The target was a DUF7674 family protein from Vibrio vulnificus.

Target sequence: MKRSISSASFILQLIEVVPELRVVYDEHIADYDELLEHVFMADVTRFAECLFAQKSHSDTLSRLIMFIDKAYSSDDEELKELISVSFLENISKKDNTYLEFISLLSPELKLELSKYD

Starting minibinder sequence: MSEEHFQEAFAVFRRLLAENSDRLGGGDKAMQELRRRERENGPLTPEQKRAFVDEYKRSFAEVAARRR

Predicted starting complex, target first:
């Protein structure tokens, strides 16, 4: 299986912007021996929700959300699809902090998220 | 993971992959359920992990080919 160059490149850049994701990345590689981009992005969702619940890592969460928003604003349809189906769709609607968490998303990301209601 | 739990998990995994084969991110549901079963039933062996990863990759490649 060939990975998308833009998806893999995005993930590496995301880790540069959010070094705290290295733990998530290292666990992913330990589990699968390679980067599975869509699976990793689902784990990024879990990471972001955990940061929000902790309240003590708001700077890290801001960097994460801003970088994802920037990527979603691009003309790269493959990257936009990765963000939509693996980051946004995996946000837990059952979490009691859901509405607060999604309030951090840009209007464009919220609009895309609404497709999964 | 015990062989019985592994076979059950693998059957469910294949079913979820098939049910979500309409988009590239659909395999995430199968992976989510697998991780739930690992929490309940113990970690996968390296051989068991390879089986799941191989099946995920086959499904992903099929979905990607259809979107071409």
């Amino acid at each position: 299986m060939k990975r998308s160059i833009s998806s893999a490149s995005f993930i590496l850049q995301l880790i540069e912007v959010v070094p705290e994701l290295r733990v998530v990345y290292d666990e992913h590689i330990a589990d699968y021996d390679e980067l599975l981009e869509h699976v990793f992005m689902a784990d990024v969702t879990r990471f972001a929700e955990c940061l929000f619940a902790q309240k003590s890592h708001s700077d890290t969460l801001s960097r994460l959300i801003m970088f994802i928003d920037k990527a979603y604003s691009s003309d790269d349809e493959e990257l936009k699809e990765l963000i939509s189906v693996s980051f946004l769709e995996n946000i837990s609607k059952k979490d009691n902090t859901y509405l607060e968490f999604i309030s951090l998303l840009s209007p464009e990301l919220k609009l895309e998220l609404s497709k999964y209601d | 993971m015990s062989e019985e739990h592994f076979q059950e998990a693998f059957a469910v995994f294949r079913r979820l992959l098939a049910e979500n084969s309409d988009r590239l991110g659909g395999g995430d549901k199968a992976m989510q359920e697998l991780r739930r079963r690992e929490r309940e039933n113990g970690p996968l062996t390296p051989e068991q992990k390879r089986a799941f990863v191989d099946e995920y990759k086959r499904s992903f490649a099929e979905v990607a080919a259809r979107r071409r």

None of these binders was made or assayed, so all structures and effects on binding are computed predictions.

## Mutant 1: K29A

Lys29, in the binder's second helix, had no stable contact with the target. K29A scored far above the starting design and became the parent for subsequent substitutions. Ala29 made no stable contact either, but its neighbors changed partners. Binder Asp28 gave up a hydrogen bond to target Asn90, packed against Ala42 and formed a salt bridge with Arg46, while binder Gln32 also settled against Arg46. Removing a nearby positive charge may have favored the Asp28–Arg46 pairing.

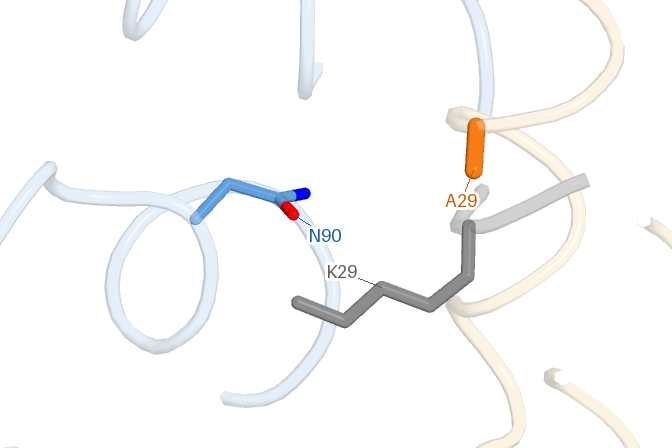
K29A near target Asn90, with the old side chain in gray, the new one in orange and target residues in blue. In every panel, a dashed line is a polar contact in that particular model; some don't hold up in repeat predictions, and the text doesn't count them.

## Mutant 2: Q32F

Binder Gln32, in the second helix, lay against target Arg46. Q32F was predicted to be strongly deleterious. The phenylalanine packed on target Ala42 and Asn90 instead. Binder Asp28 lost its contacts with Ala42 and Arg46 and hydrogen-bonded to Ser86, and binder Arg23 stopped packing against Glu89. The ring probably displaced Asp28, at the cost of its salt bridge.

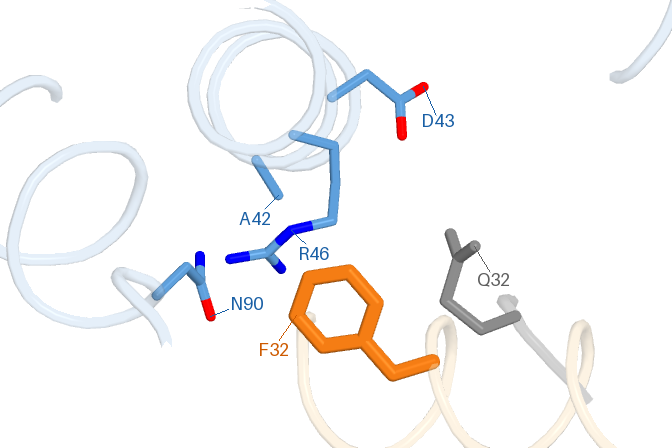
Q32F with target Ala42, Asp43, Arg46 and Asn90.

## Mutant 3: K49Y

From the binder's third helix, Lys49 hydrogen-bonded to the backbone of target Ala30, packed against Asp31 and Tyr32, and formed a salt bridge with Asp33. K49Y scored far below the parent. No reliable binding mode emerged, probably because a neutral ring could not replace a flexible, positive side chain at this acidic patch.

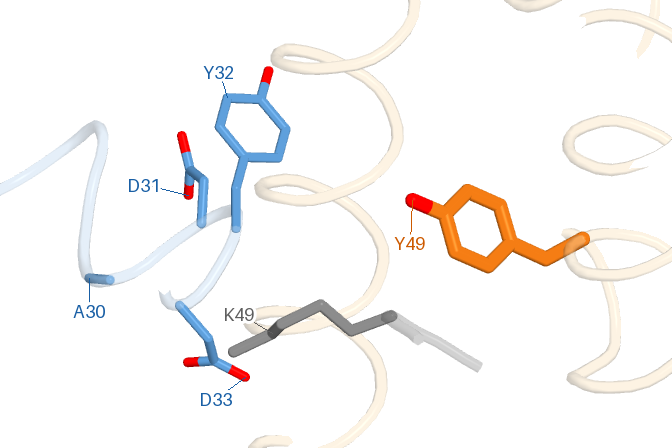
K49Y overlaid on the parent's pose, with target Ala30, Asp31, Tyr32 and Asp33.

## Mutant 4: F60L

Phe60, further along the binder's third helix, rested against target His38. The prediction for F60L was strongly deleterious. Leucine still touched His38, and binder Lys57 gained packing with Leu36, but binder Gln32 lost contact with Arg46. A flat aromatic ring may have fitted the histidine better than a smaller, branched side chain.

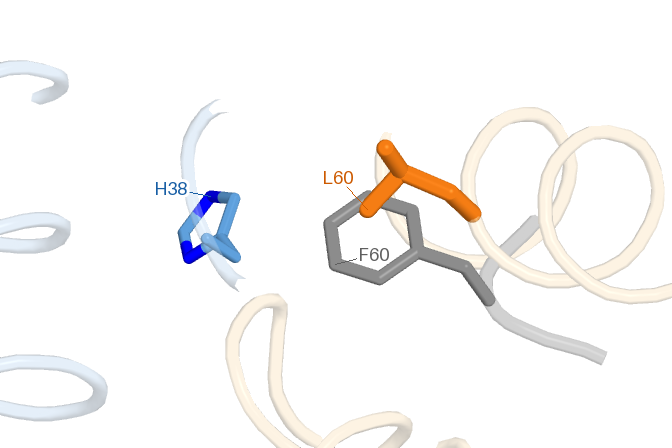
F60L with target His38.

## Mutant 5: G25L

Gly25, in the binder loop preceding the second helix, grazed target Val85 and Ser86. With G25L, the design scored well below the parent, by a large margin. The complex could not be modelled with confidence, suggesting that the loop lay too close to the target to accommodate leucine.

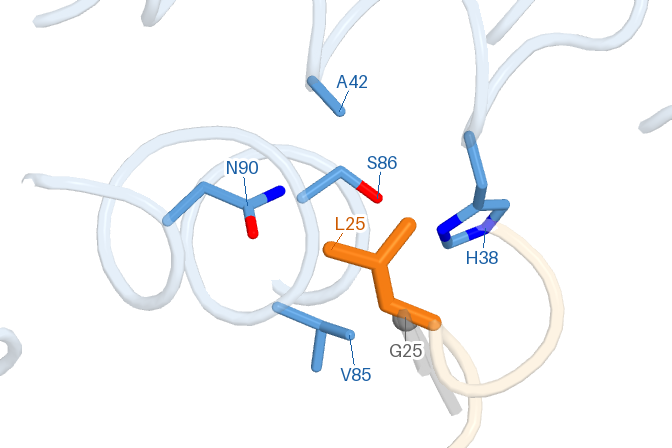
G25L with target His38, Ala42, Val85, Ser86 and Asn90.

## Mutant 6: D28N

Binder Asp28 packed against target Ala42 and paired with Arg46. D28N, which kept its shape but removed its charge, was predicted to be highly deleterious. Asn28 hydrogen-bonded to target Ser86 and the His38 backbone, and binder Gln32 exchanged its Arg46 packing for a hydrogen bond to Asn90. Binder Arg23 and Leu24 lost packing with Glu89 and His38, respectively. The new hydrogen bonds apparently could not compensate for the salt bridge and packing.

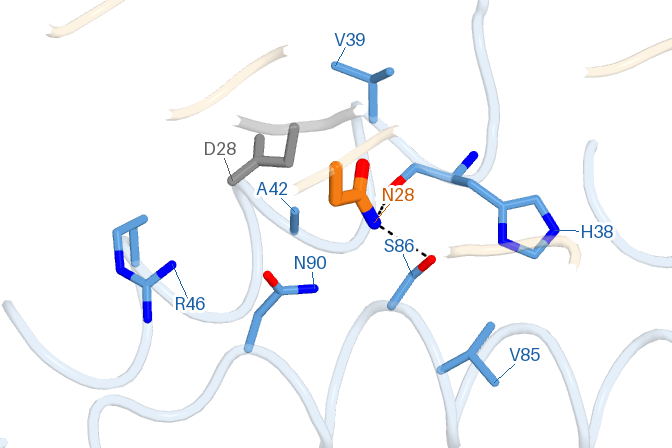
D28N with target His38, Val39, Ala42, Arg46, Val85, Ser86 and Asn90.

## Mutant 7: L24T

Binder loop residue Leu24 nestled against target His38, Glu81 and Val85. L24T scored far below the parent and yielded no dependable placement on the target. Threonine, being shorter and more polar, probably failed to fill the space between these residues.

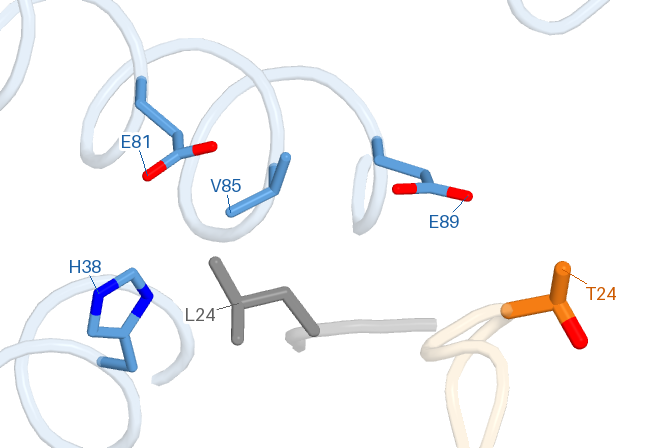
L24T overlaid on the parent's pose, with target His38, Glu81, Val85 and Glu89.

## Mutant 8: D28S

D28S put a small hydroxyl side chain in place of the binder aspartate that contacted target Ala42 and Arg46. A large deleterious effect was predicted. Ser28 only brushed Ala42 and Asn90 and had no salt bridge. Together with D28N, this suggested that the position needed negative charge, and that polarity alone was insufficient.

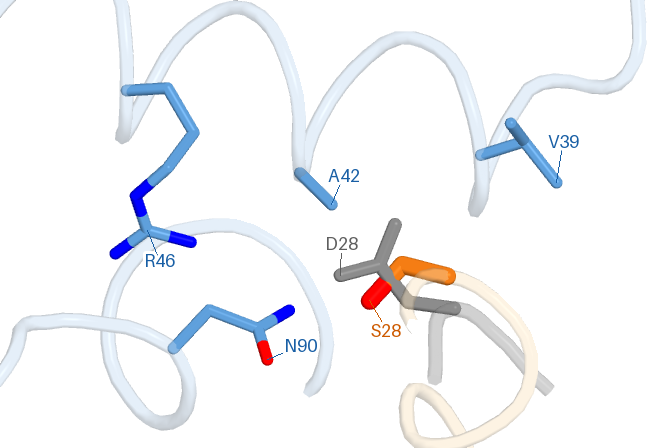
D28S with target Val39, Ala42, Arg46 and Asn90.

## Mutant 9: F6Y

Phe6, in the binder's first helix, made no persistent contact with the target. The F6Y mutant scored far below the parent, and its position on the target was uncertain. Interface contacts did not explain this result, although the added hydroxyl may have disturbed the binder's own packing.

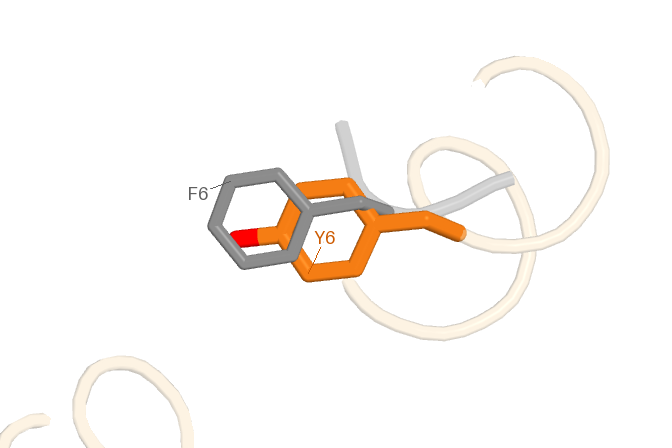
F6Y, with no target residue close enough to be drawn.

## Mutant 10: Q32H

Q32H introduced an imidazole ring where binder Gln32 packed against target Arg46. It was predicted to be strongly deleterious. His32 had no lasting contact with the target, and although binder Arg35 gained packing with target Tyr32, binder Lys57 lost its packing with Glu34. Like phenylalanine, histidine may have been too rigid to lie along the arginine.

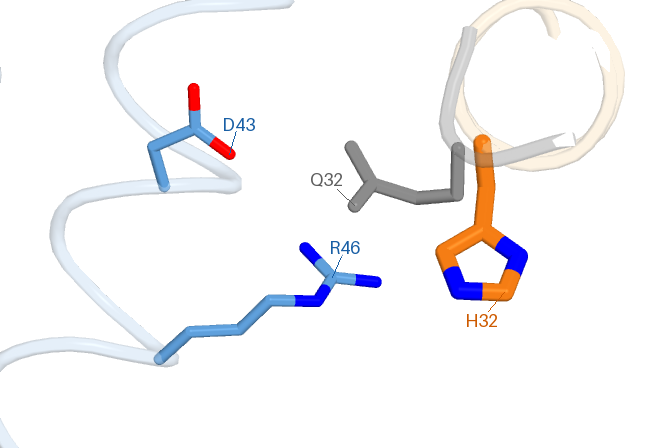
Q32H with target Asp43 and Arg46.

## Mutant 11: Q32A

In Q32A, the binder glutamine lying against target Arg46 was shortened to a methyl side chain. The mutant scored far below the parent, and no convincing complex was obtained. Ring bulk therefore could not account for every result here. None of the replacements was seen to keep the Arg46 contact, which probably required glutamine's reach and flexibility.

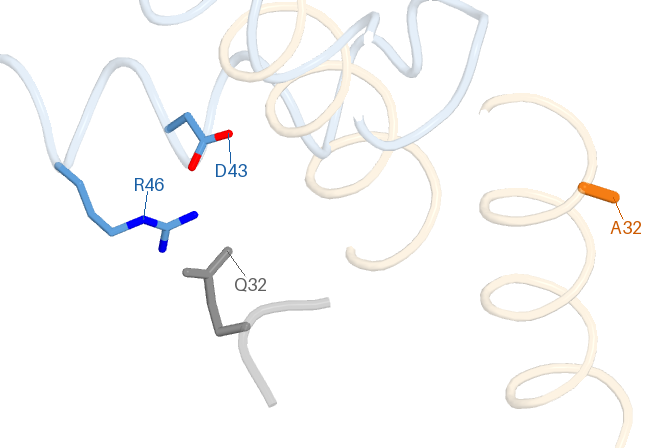
Q32A overlaid on the parent's pose, with target Asp43 and Arg46.

## Mutant 12: K49A

K49A truncated the binder lysine that engaged target Ala30, Asp31, Tyr32 and Asp33. This substitution was predicted to be severely deleterious, leaving the binding mode unresolved. Since a small side chain fared poorly here, as tyrosine had, the likely cause was the loss of lysine's charged, hydrogen-bonding tip.

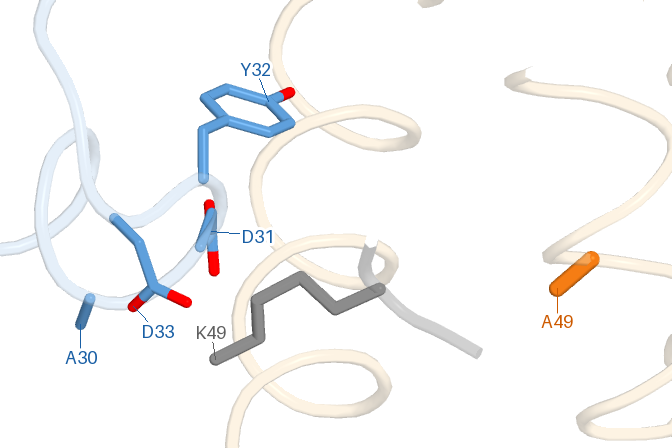
K49A overlaid on the parent's pose, with target Ala30, Asp31, Tyr32 and Asp33.

## Mutant 13: Y56S

Tyr56, in the binder's third helix, covered target Leu36 and Val39. Y56S scored far below the parent. The model gave no trustworthy arrangement of the chains, probably because serine was too small and polar to bury this hydrophobic patch.

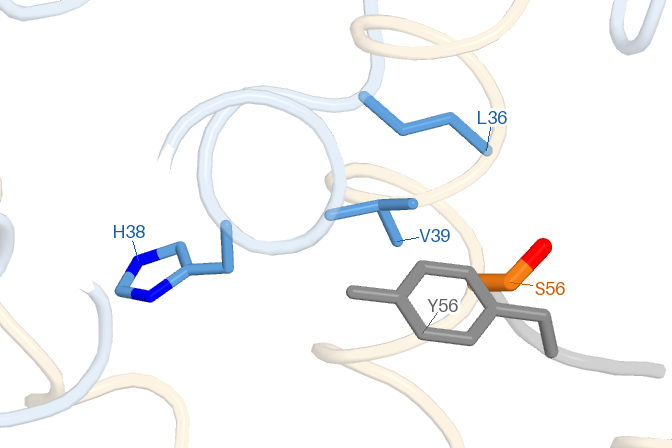
Y56S overlaid on the parent's pose, with target Leu36, His38 and Val39.

## Mutant 14: V53Y

Binder Val53, also in the third helix, packed against target Tyr32. For V53Y, the predicted effect was large and deleterious. Tyr53 kept that contact and hydrogen-bonded to the backbone of target Asp31. Binder Arg35 gained packing with Tyr32, and binder Glu38 no longer sat close to the like-charged Asp31, but binder Lys49 lost its packing on Asp31. Crowding near Lys49 may have outweighed the apparent gains.

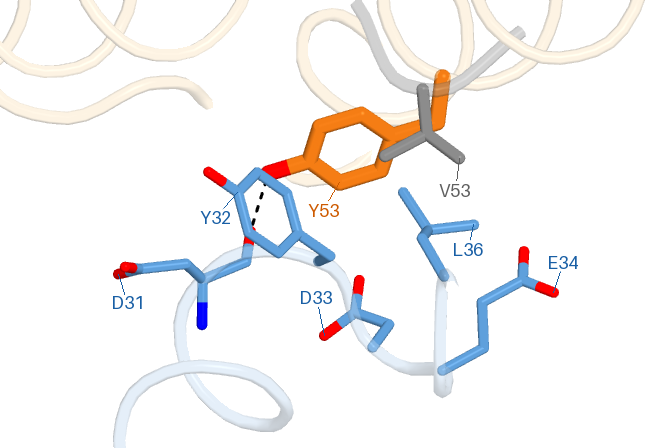
V53Y with target Asp31, Tyr32, Asp33, Glu34 and Leu36.

## Mutant 15: E38Q

Glu38, in the binder's second helix, held its negative charge close to that of target Asp31. E38Q was predicted to be beneficial and became the new parent, which also retained K29A. Gln38 made only glancing contact with Asp31, and binder Lys57 lost packing with Glu34 while keeping its salt bridge. The gain most likely came from relieving repulsion with a neutral side chain of similar size.

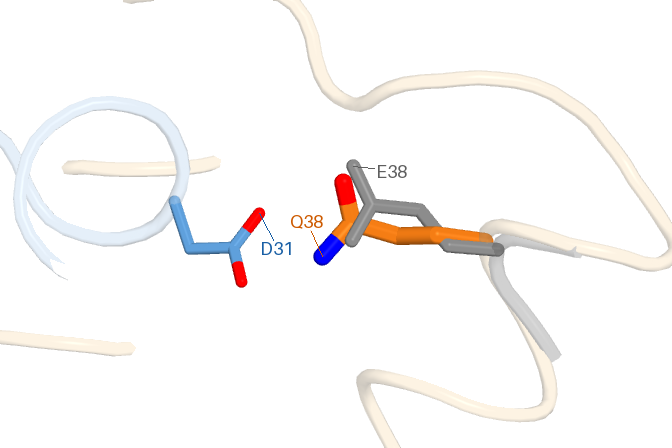
E38Q with target Asp31.

## Mutant 16: F60Y

F60Y added a hydroxyl to the binder ring that packed against target His38. It scored below the new parent. Tyr60 kept the packing and added a hydrogen bond to His38, so the contacts did not explain the decline. The smaller penalty than for F60L was consistent with a preference for an aromatic ring, while the hydroxyl may have been costly to desolvate.

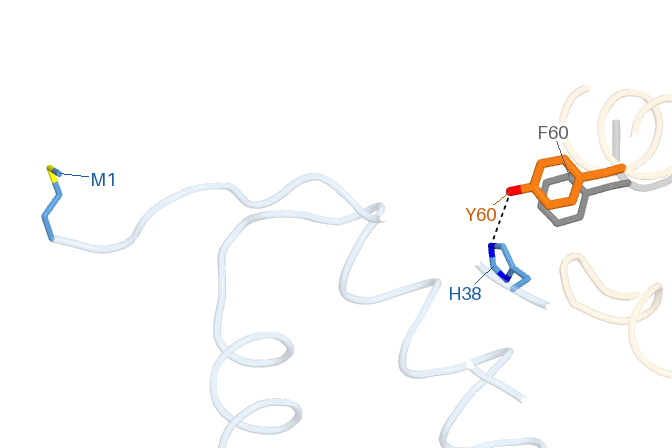
F60Y with target Met1 and His38.

## Mutant 17: G25A

Binder Gly25 lightly touched target Val85 and Ser86. G25A was predicted to be neutral and was not carried forward. Ala25 packed against target His38, Val85 and Ser86, without a net advantage. The site seemed to have room for a methyl group, but not for the leucine tried earlier.

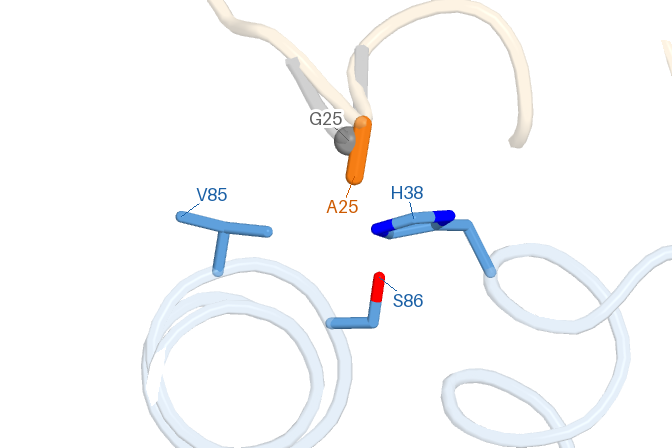
G25A with target His38, Val85 and Ser86.

## Mutant 18: K49Y

K49Y was tried again, now alongside E38Q. In this parent, binder Lys49 hydrogen-bonded to the target's Ala30 backbone, packed against Asp31, Tyr32 and Asp33, and formed a salt bridge with Asp33. The mutant scored far below the parent and again lacked a well-defined binding mode. Removing the nearby repulsion had apparently not made the lysine's charge dispensable.

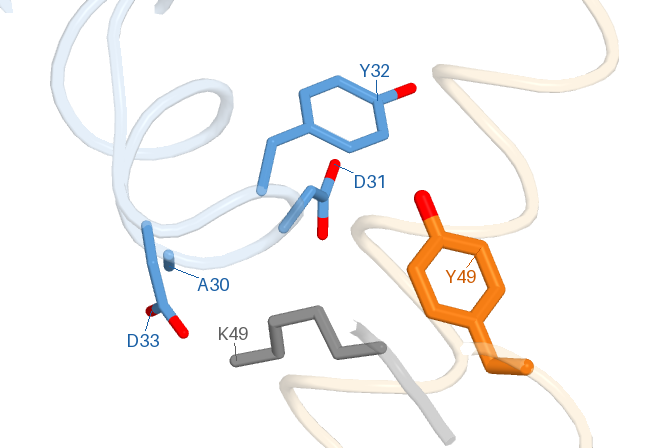
K49Y overlaid on the E38Q parent's pose, with target Ala30, Asp31, Tyr32 and Asp33.

## Mutant 19: K57L

Lys57, in the binder's third helix, formed a salt bridge with target Glu34. The predicted effect of K57L was strongly deleterious, and the complex could not be reliably modelled. Leucine offered the glutamate no countercharge, which probably removed an anchor on this acidic loop.

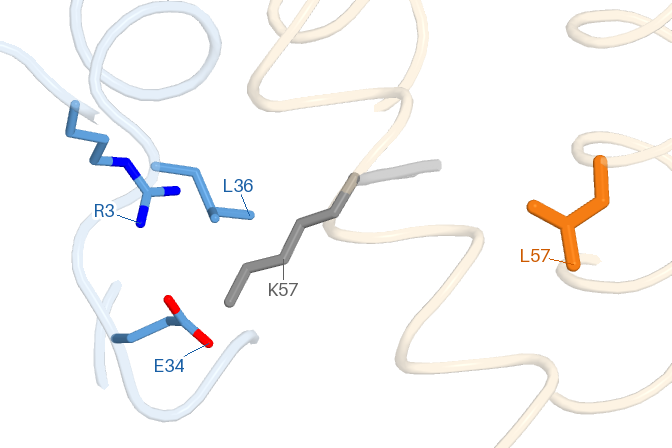
K57L overlaid on the parent's pose, with target Arg3, Glu34 and Leu36.

## Final design and target preferences

The best design combined K29A and E38Q. It scored far above the starting design, and its interface was predicted with confidence.

Final sequence: MSEEHFQEAFAVFRRLLAENSDRLGGGDAAMQELRRRQRENGPLTPEQKRAFVDEYKRSFAEVAARRR

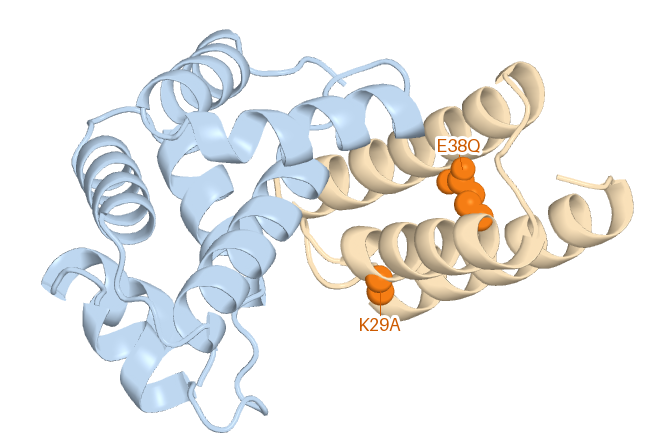
The final complex, with the target in pale blue, the binder in pale orange and the substituted side chains as orange spheres.

The predictions favored charge complementarity with this largely acidic site. The binder needed lysines at positions 49 and 57, facing target Asp33 and Glu34, and an aspartate at 28, facing Arg46, with the flexible Gln32 alongside. Binder Arg23, Arg35 and Arg67 formed further salt bridges, with Glu89, with Asp31 and Asp43, and with Glu81, respectively, but were never varied.

Nonpolar contacts appeared to depend on close fit. The models favored binder Leu24 against target His38, Glu81 and Val85, the compact Val53 against Tyr32, the large Tyr56 over Leu36 and Val39, and Phe60 against His38. Binder Met31, also never varied, packed against Tyr32 and Val39. Position 25 tolerated glycine or alanine, and Phe6 was best retained despite lying outside the interface.

The predictions disfavored lysine at binder position 29, negative charge at 38 beside target Asp31, bulky replacements at 25, 32 and 53, and removal of the tested salt bridges. Added hydrogen bonds did not suffice to improve a design, whereas both retained substitutions removed a charge that had no partner on the target.